# Nanobody variants against an actinomycete polyketide cyclase family protein

The target is a polyketide cyclase/dehydrase/lipid transport protein from Actinomycetes.

Target sequence: MTATGSATLLIDAPRARVREVLLDALSLPSWNSAFLSLAGPAAATLEAEYRITVRPGLKGTFAYEAMDPDLIRMVWQVPGFAEIGDWQFGAEGGRTLVRHDFTHSGPLAAMLRQAYQGVAGLRLDRLQRRLLSG

Starting nanobody, numbered sequentially along the chain: EVQLVESGGGVVQPGRSLRLSCAASGFTFDNYRNHWVRQAPGKGLEWIGNINSGGSTEYNPSLKSLVTISRDDSTNTLYLQMNSLRAEDTAIYYCARQPIDTENPFLIYWGKGTLVTVSS

Predicted complex (target, then binder):
């Protein structure tokens, strides 16, 4: 399935710090606009199950499907819409080249396709801001 | 106050055509992408298509030959023209407005819906 959105950003932070932010599931709503709220275990594991809200009254589930050194995969769904999102890492002189791709499925995917244009870049910008300001 | 009111539904014979309307009241500036969506009994939502603020349209490929979306800017009214109706087109039809410039793509304003029943 072809990615619905994709963007790349060179972030002035080590891979370990970038991965730490991505694996802090309970803090995702503070920077990733996909989520209004996210609840579940503090420890990020492949077995951890999370509940999410993406807008008032629209609830679903979130989980990690991969936690490899070069790839973190997040999956989430609500009625009518699901996302598989990848975060891939490369090294560039002490900085981290981050590629974010996502694919959408479900009956609402086509309806929301145009609204998701640019969202991969927005998420990377917000990730960078969280890493550098803090 | 912005309201979305669909109309034009009802009972119609197979093979006939039907035009649905969606009137908006209140706010007159259109910073929205306007959609038609339907839900057949016992089924999930099915996106029909949209019209952007500039007038371009996009359709669900499975319905593209059967439907036309248009808009009358002078009356702020959205239309869905449906042709060659079949029993499987029986559904509640909704119009929906989606803000163009939002960080939350799920921020959608839905109408109440209008029922179309295609009965032989």
């Amino acid at each position: 399935m072809t990615a619905t959105g994709s963007a790349t950003l060179l972030i002035d932070a080590p891979r370990a710090r970038v991965r730490e932010v991505l694996l802090d599931a309970l803090s995702l709503p503070s920077w990733n606009s996909a989520f209004l709220s996210l609840a579940g275990p503090a420890a990020a594991t492949l077995e951890a199950e999370y509940r999410i809200t993406v807008r008032p009254g629209l609830k679903g589930t979130f989980a990690y499907e991969a936690m490899d050194p070069d790839l973190i995969r997040m999956v989430w769904q609500v009625p009518g819409f699901a996302e598989i999102g990848d975060w891939q890492f490369g090294a560039e002189g002490g900085r981290t080249l981050v590629r974010h791709d996502f694919t959408h499925s479900g009956p609402l995917a086509a309806m929301l396709r145009q609204a998701y244009q640019g969202v991969a870049g927005l998420r990377l910008d917000r990730l960078q801001r969280r890493l550098l300001s803090g | 106050e912005v309201q979305l009111v669909e109309s034009g539904g009802g009972v119609v014979q197979p093979g006939r055509s039907l035009r649905l309307s969606c009137a908006a009241s209140g706010f007159t500036f259109d910073n929205y992408r306007n959609h038609w969506v339907r839900q057949a009994p016992g089924k999930g939502l099915e996106w029909i298509g949209n019209i952007n603020s500039g007038g371009s349209t996009e359709y669900n490929p499975s319905l593209k030959s059967l439907v036309t979306i248009s808009r009358d800017d002078s009356t702020n009214t959205l239309y869905l023209q449906m042709n060659s109706l079949r029993a499987e087109d029986t559904a509640i039809y909704y119009c929906a407005r989606q803000p163009i410039d939002t960080e939350n793509p799920f921020l959608i304003y839905w109408g109440k819906g209008t029922l179309v029943t295609v009965s032989s």

All structures and binding outcomes here are computed predictions, with no experimental measurement behind them.

Round 1. In simulations of the complex, the Phe106Met variant is predicted to bind more favorably than the starting design. In the binder's CDR3, Phe106 lies against target Val54, Arg55, Leu58, Trp76, Val78, Phe81 and Leu112. Methionine keeps the packing with Val54, Phe81 and Leu112, and its backbone hydrogen-bonds to Arg55. A slimmer, flexible side chain may fit this largely hydrophobic pocket more comfortably. The variant becomes the running best.

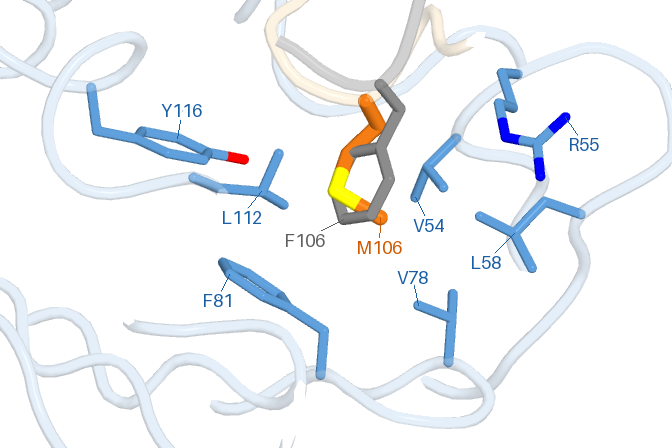
Phe106Met among target residues including Val54, Phe81 and Leu112, with the old side chain gray, the new one orange and the target's residues blue. Here and below, any dashes link polar atoms that lie close in one sampled model; the text counts only contacts that most of the models share.

Round 2. In the Pro105Thr variant, the predicted interaction with the target is greatly weakened. Pro105 in CDR3 rests on target Ala115 and Tyr116, both helical. The threonine variant cannot be placed reliably, so its contacts are unknown. Proline's ring plausibly supplies both a nonpolar surface and a backbone restraint that positions its neighbor Met106.

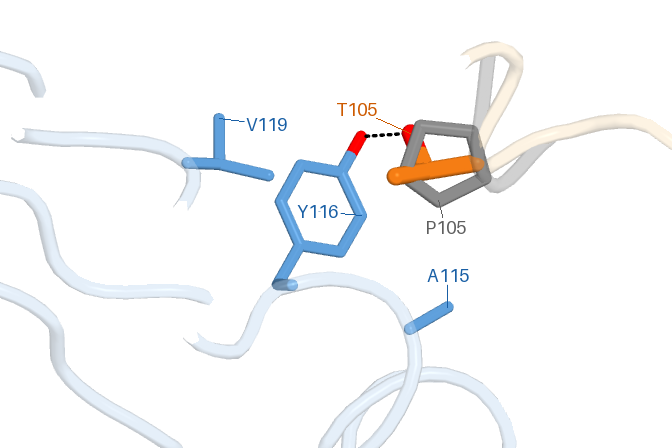
Pro105Thr beside target Ala115, Tyr116 and Val119.

Round 3. Gln98Tyr is expected to leave the binder holding the target about as tightly. Gln98 in CDR3 only grazes target Met111, Leu112 and Ala115. Tyrosine packs against all three, and both it and binder His35 hydrogen-bond to the Met111 backbone. Binder Trp110 loses its contact with Met111, which may offset those gains. Gln98 stays.

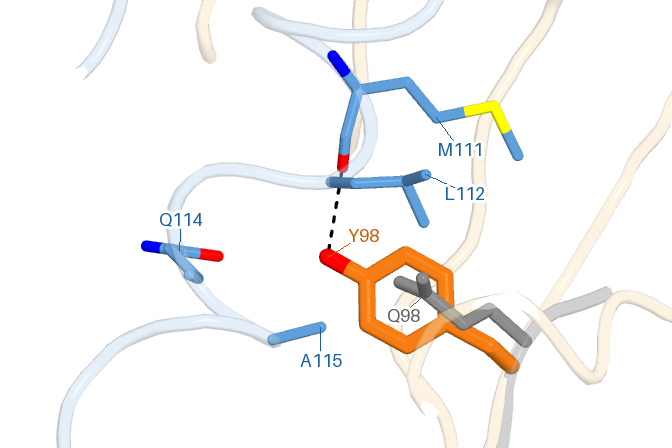
Gln98Tyr with target Met111, Leu112, Gln114 and Ala115.

Round 4. Thr102Pro is predicted to strengthen binding. Thr102 in CDR3 has no lasting target contact, while proline brushes target Ala115, Val119 and Leu122. Binder Asn104 gains packing with target Arg55, Met106 with Tyr116, and Asn60 with Met1, although binder Glu103 and Met106 each lose a backbone hydrogen bond. With so little direct contact, proline probably helps by shaping the loop. The swap is carried forward.

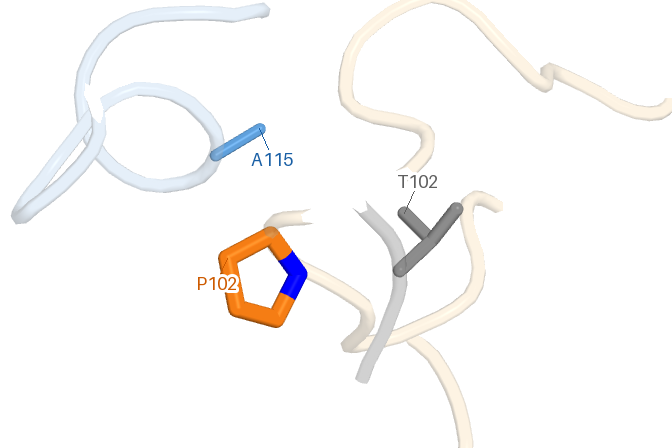
Thr102Pro near target Ala115.

Round 5. In simulations, the Gln98Met variant is predicted to bind about as favorably as the running best. Methionine turns glutamine's glancing contacts with target Met111 and Leu112 into real packing, and binder Met106 picks up target Val54. As with tyrosine, filling this space seems to add little, and Gln98 is retained.

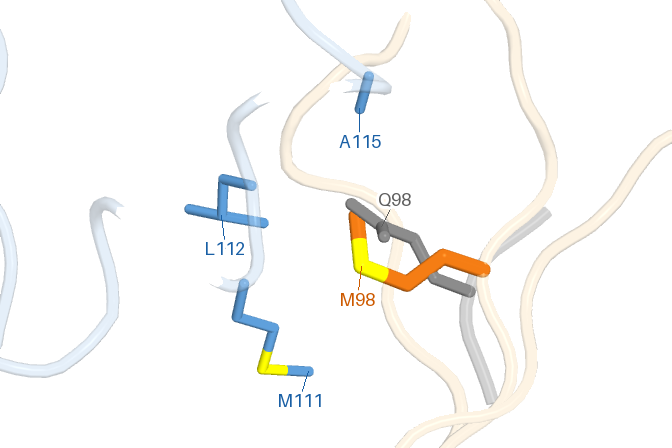
Gln98Met with target Met111, Leu112 and Ala115.

Round 6. In the Glu58His variant, the modelled interaction is strengthened. Glu58 in CDR2 forms a salt bridge with target Arg113, whereas histidine lies against target Gln114 and hydrogen-bonds to it. Binder Asn50 also gains a hydrogen bond to Gln114 as Arg33 loses one, and binder Trp110 reaches target Leu108. Polar partners around the Gln114 amide may be worth more than the charge pair. His58 joins the running best.

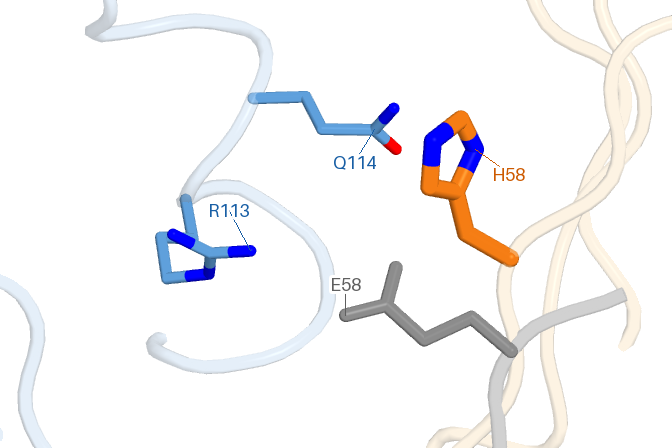
Glu58His beside target Arg113 and Gln114.

Round 7. His58Asn is expected to leave binding about as tight. Asparagine only skims target Gln114, giving up histidine's hydrogen bond and packing, and binder Trp110 loses target Leu108. Histidine's own contacts therefore look dispensable. The previous gain may owe more to removing glutamate, or to the bond from binder Asn50, which persists here. His58 stays.

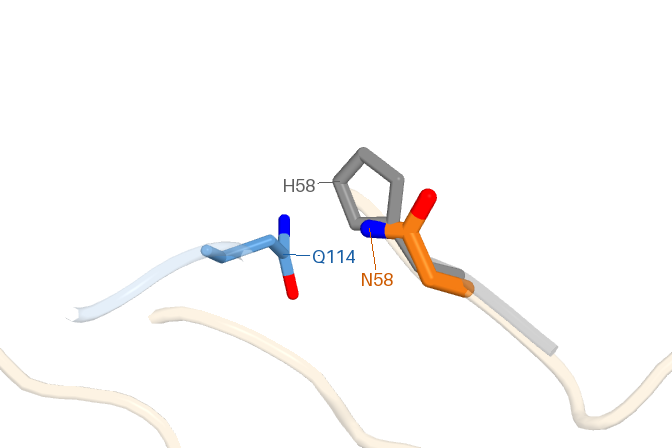
His58Asn beside target Gln114.

Round 8. Asn104Asp is predicted to leave binding essentially unchanged. Asn104 in CDR3 hydrogen-bonds to target Arg55 and packs against it, while aspartate makes a salt bridge instead. The cost of stripping water from a charged group may cancel the added attraction. The running best keeps Asn104.

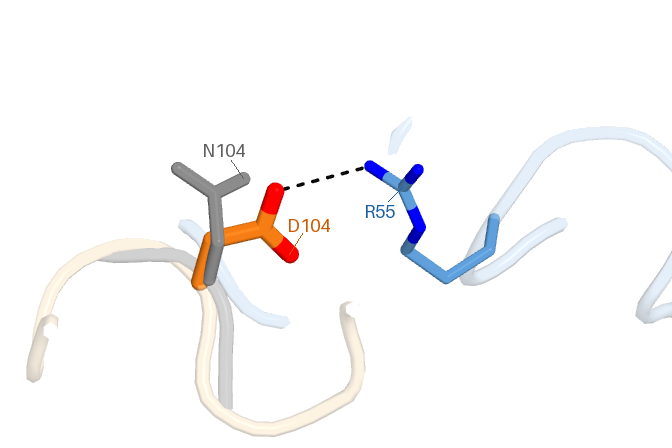
Asn104Asp beside target Arg55.

Round 9. In simulations, the Arg33Gln variant is predicted to bind less favorably than the running best. Arg33 in CDR1 lies against target Gln114 and hydrogen-bonds to its backbone. Glutamine still packs and hydrogen-bonds with that residue, but binder Asn50 and His58 lose their hold on it. New contacts elsewhere, including binder Ile100 with Gln114, apparently do not make up for the disrupted polar cluster.

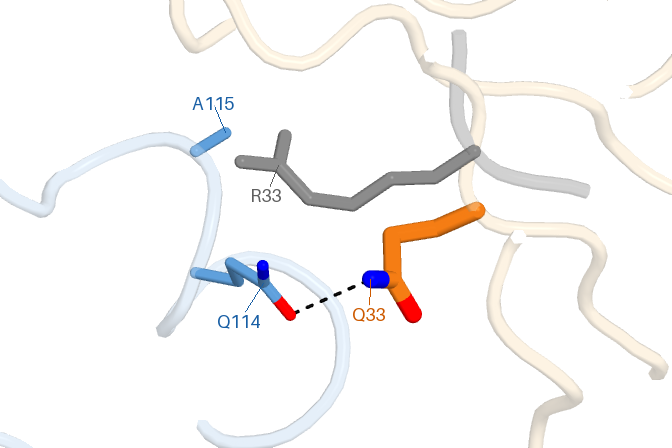
Arg33Gln with target Gln114 and Ala115.

Round 10. In the Pro105Ser variant, the computed interaction is much weaker. Proline sits against target Ala115 and Tyr116, but serine yields no trustworthy model of the complex to compare. Together with threonine, this suggests that a small hydroxyl side chain cannot replace the rigid, nonpolar ring.

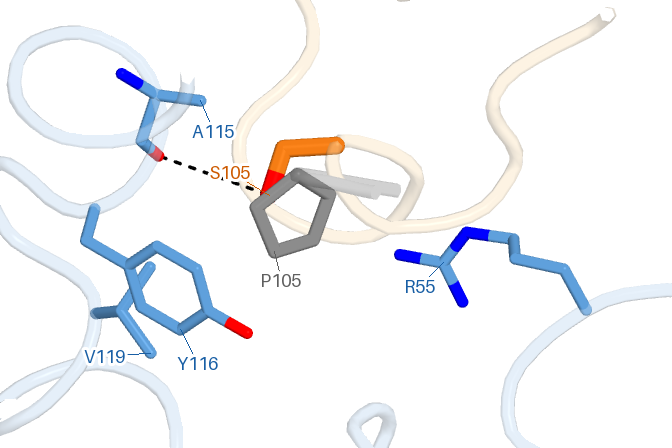
Pro105Ser with target Arg55, Ala115, Tyr116 and Val119.

Round 11. His35Val is expected to leave the binder holding the target far less tightly. Both side chains at this CDR1 position touch target Met111. The differences lie at target Gln114, which loses its contacts with binder Asn50 and His58 while gaining a hydrogen bond from Arg33. Histidine may support the arrangement of these polar residues in a way the shorter valine cannot.

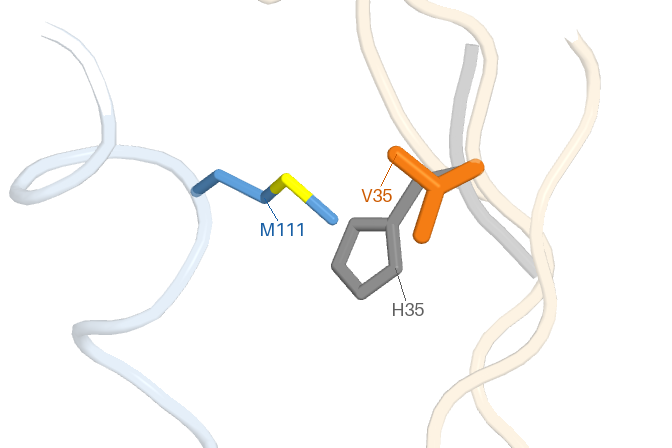
His35Val beside target Met111.

Round 12. Met106Asp is predicted to weaken binding sharply. Met106 nestles among target Val54, Phe81, Leu112 and Tyr116, and the aspartate variant has no dependable bound arrangement. Burying a negative charge among these hydrophobic and aromatic side chains would probably be costly.

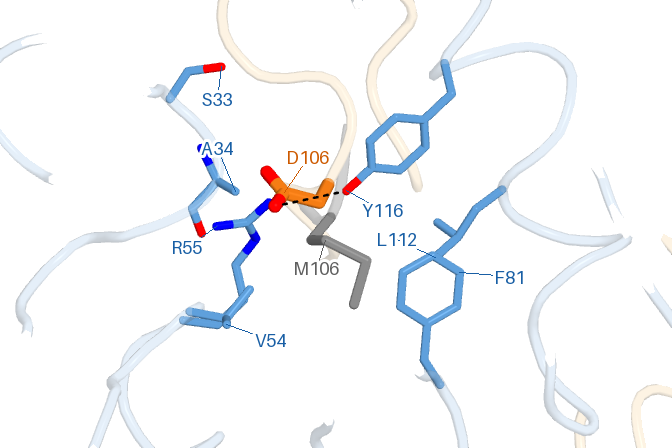
Met106Asp among target residues including Val54, Phe81, Leu112 and Tyr116.

Round 13. In simulations, the Met106Phe variant, which restores the starting residue, is predicted to bind far less favorably than the running best. The ring adds packing with target Arg55, Leu58, Trp76 and Val78, and the backbone hydrogen-bonds to Arg55. However, contact with target Tyr116 goes, as does binder Asn104's hydrogen bond to Arg55. As in round 1, touching more residues need not mean a better fit, and the rigid ring may force an awkward seating of the loop.

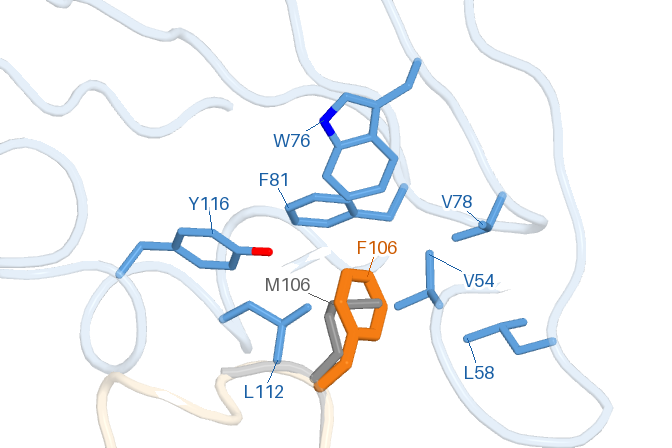
Met106Phe among target residues including Leu58, Trp76, Phe81 and Tyr116.

Round 14. In the Arg33Pro variant, the predicted interaction is weakened. Proline hardly reaches target Gln114 and cannot donate arginine's hydrogen bond to its backbone. Binder Gln98 and Pro99 gain contacts, but framework Val37 and Trp47 come away from target Met111, and Trp47 from Ala110 too. The binder seems to shift at the expense of its framework packing.

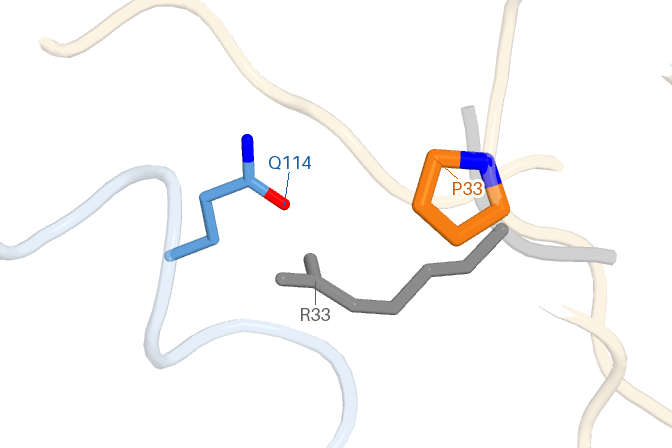
Arg33Pro near target Gln114, with the old binder laid onto the new pose.

Round 15. Pro105Leu is expected to leave the binder attached less tightly. Leucine keeps the contacts with target Ala115 and Tyr116 and adds Val119. Despite gains by neighboring loop residues, binder Val37, Leu45 and Glu103 lose their packing with target Met111, Leu108 and Leu122, respectively. A nonpolar replacement seems better tolerated than threonine or serine, but its bulk or freer backbone may unsettle the wider interface.

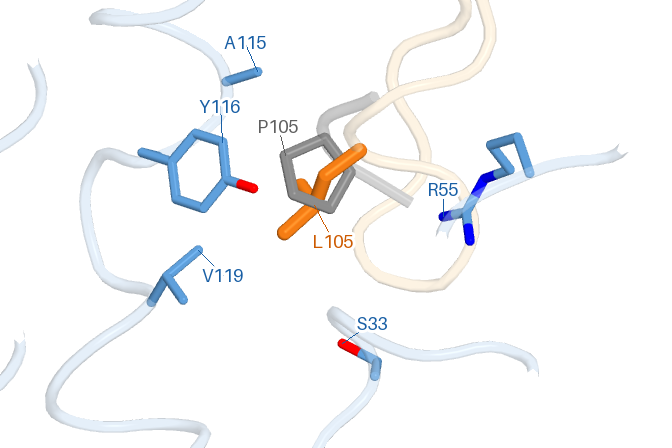
Pro105Leu with target residues including Ala115, Tyr116 and Val119.

Round 16. Pro102Thr, a return to the starting residue, is predicted to weaken binding greatly. Proline only lightly touches target Ser33, Val119 and Leu122, and threonine makes no persistent contact. Binder Glu103 loses its packing with target Leu122, and binder Met106 loses Tyr116 while regaining a backbone hydrogen bond to Arg55. These indirect effects again suggest that Pro102 organizes CDR3.

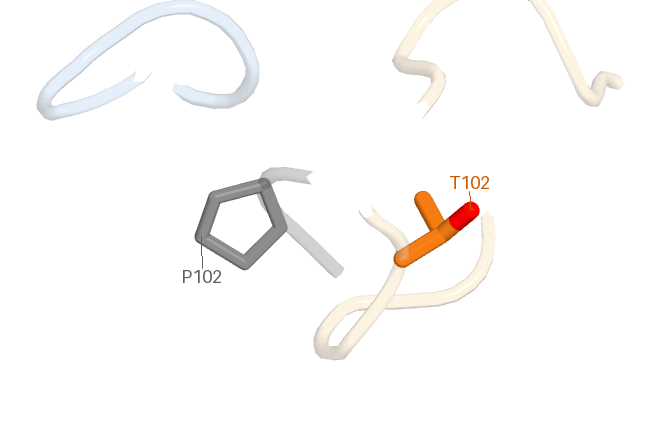
Pro102Thr, with the old binder laid onto the new pose and no target residue close enough to draw.

Round 17. In simulations, the Pro105Trp variant is predicted to bind far less favorably than the running best. It cannot be positioned with confidence, so no new contacts explain the result. The large indole probably does not fit where proline meets target Ala115 and Tyr116, and the swap also removes proline's backbone restraint.

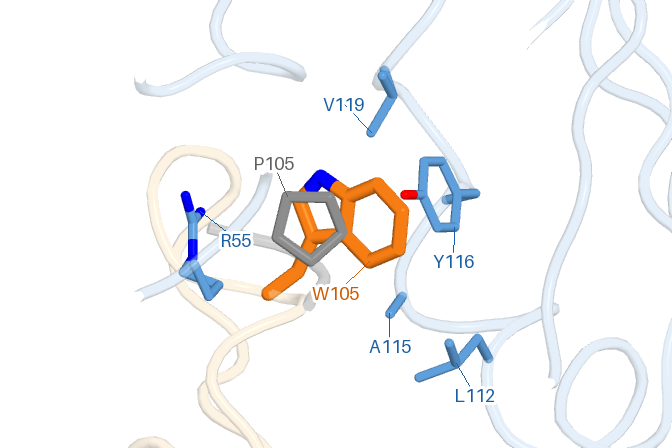
Pro105Trp laid onto the earlier design's pose, with target Arg55, Leu112, Ala115, Tyr116 and Val119.

The best design overall is Glu58His/Thr102Pro/Phe106Met. It is predicted to bind far better than the start, and its modelled interface carries moderate confidence.

Final sequence: EVQLVESGGGVVQPGRSLRLSCAASGFTFDNYRNHWVRQAPGKGLEWIGNINSGGSTHYNPSLKSLVTISRDDSTNTLYLQMNSLRAEDTAIYYCARQPIDPENPMLIYWGKGTLVTVSS

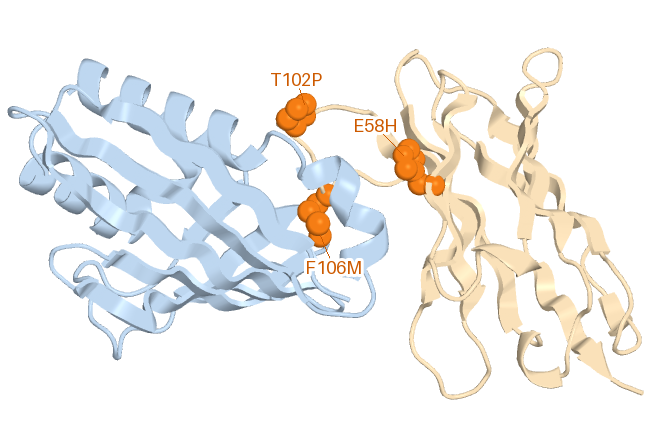
The whole final complex, with the target pale blue, the binder pale orange and the Glu58His/Thr102Pro/Phe106Met side chains as orange spheres.

The predictions favor a restrained CDR3 that places a flexible hydrophobic side chain, Met106, among target Val54, Phe81, Leu112 and Tyr116. They prefer proline at binder position 105, against target Ala115 and Tyr116, and at 102, where it probably shapes the loop. Around target Gln114 they favor binder Arg33 and a neutral polar residue, histidine or asparagine, at 58, along with His35 against target Met111.

Other modelled contacts are untested by swaps: binder Val37, Leu45, Trp47, Ile108 and Trp110 cover the target helix around Leu108 and Met111, Asn50 bonds to target Gln114, and Glu103 pairs with target Arg126. Binder position 98 accepts glutamine, tyrosine or methionine, and 104 accepts asparagine or aspartate. The predictions disfavor aspartate or phenylalanine at 106, every tested replacement of Pro105, threonine at 102, glutamate at 58, valine at 35, and glutamine or proline at 33.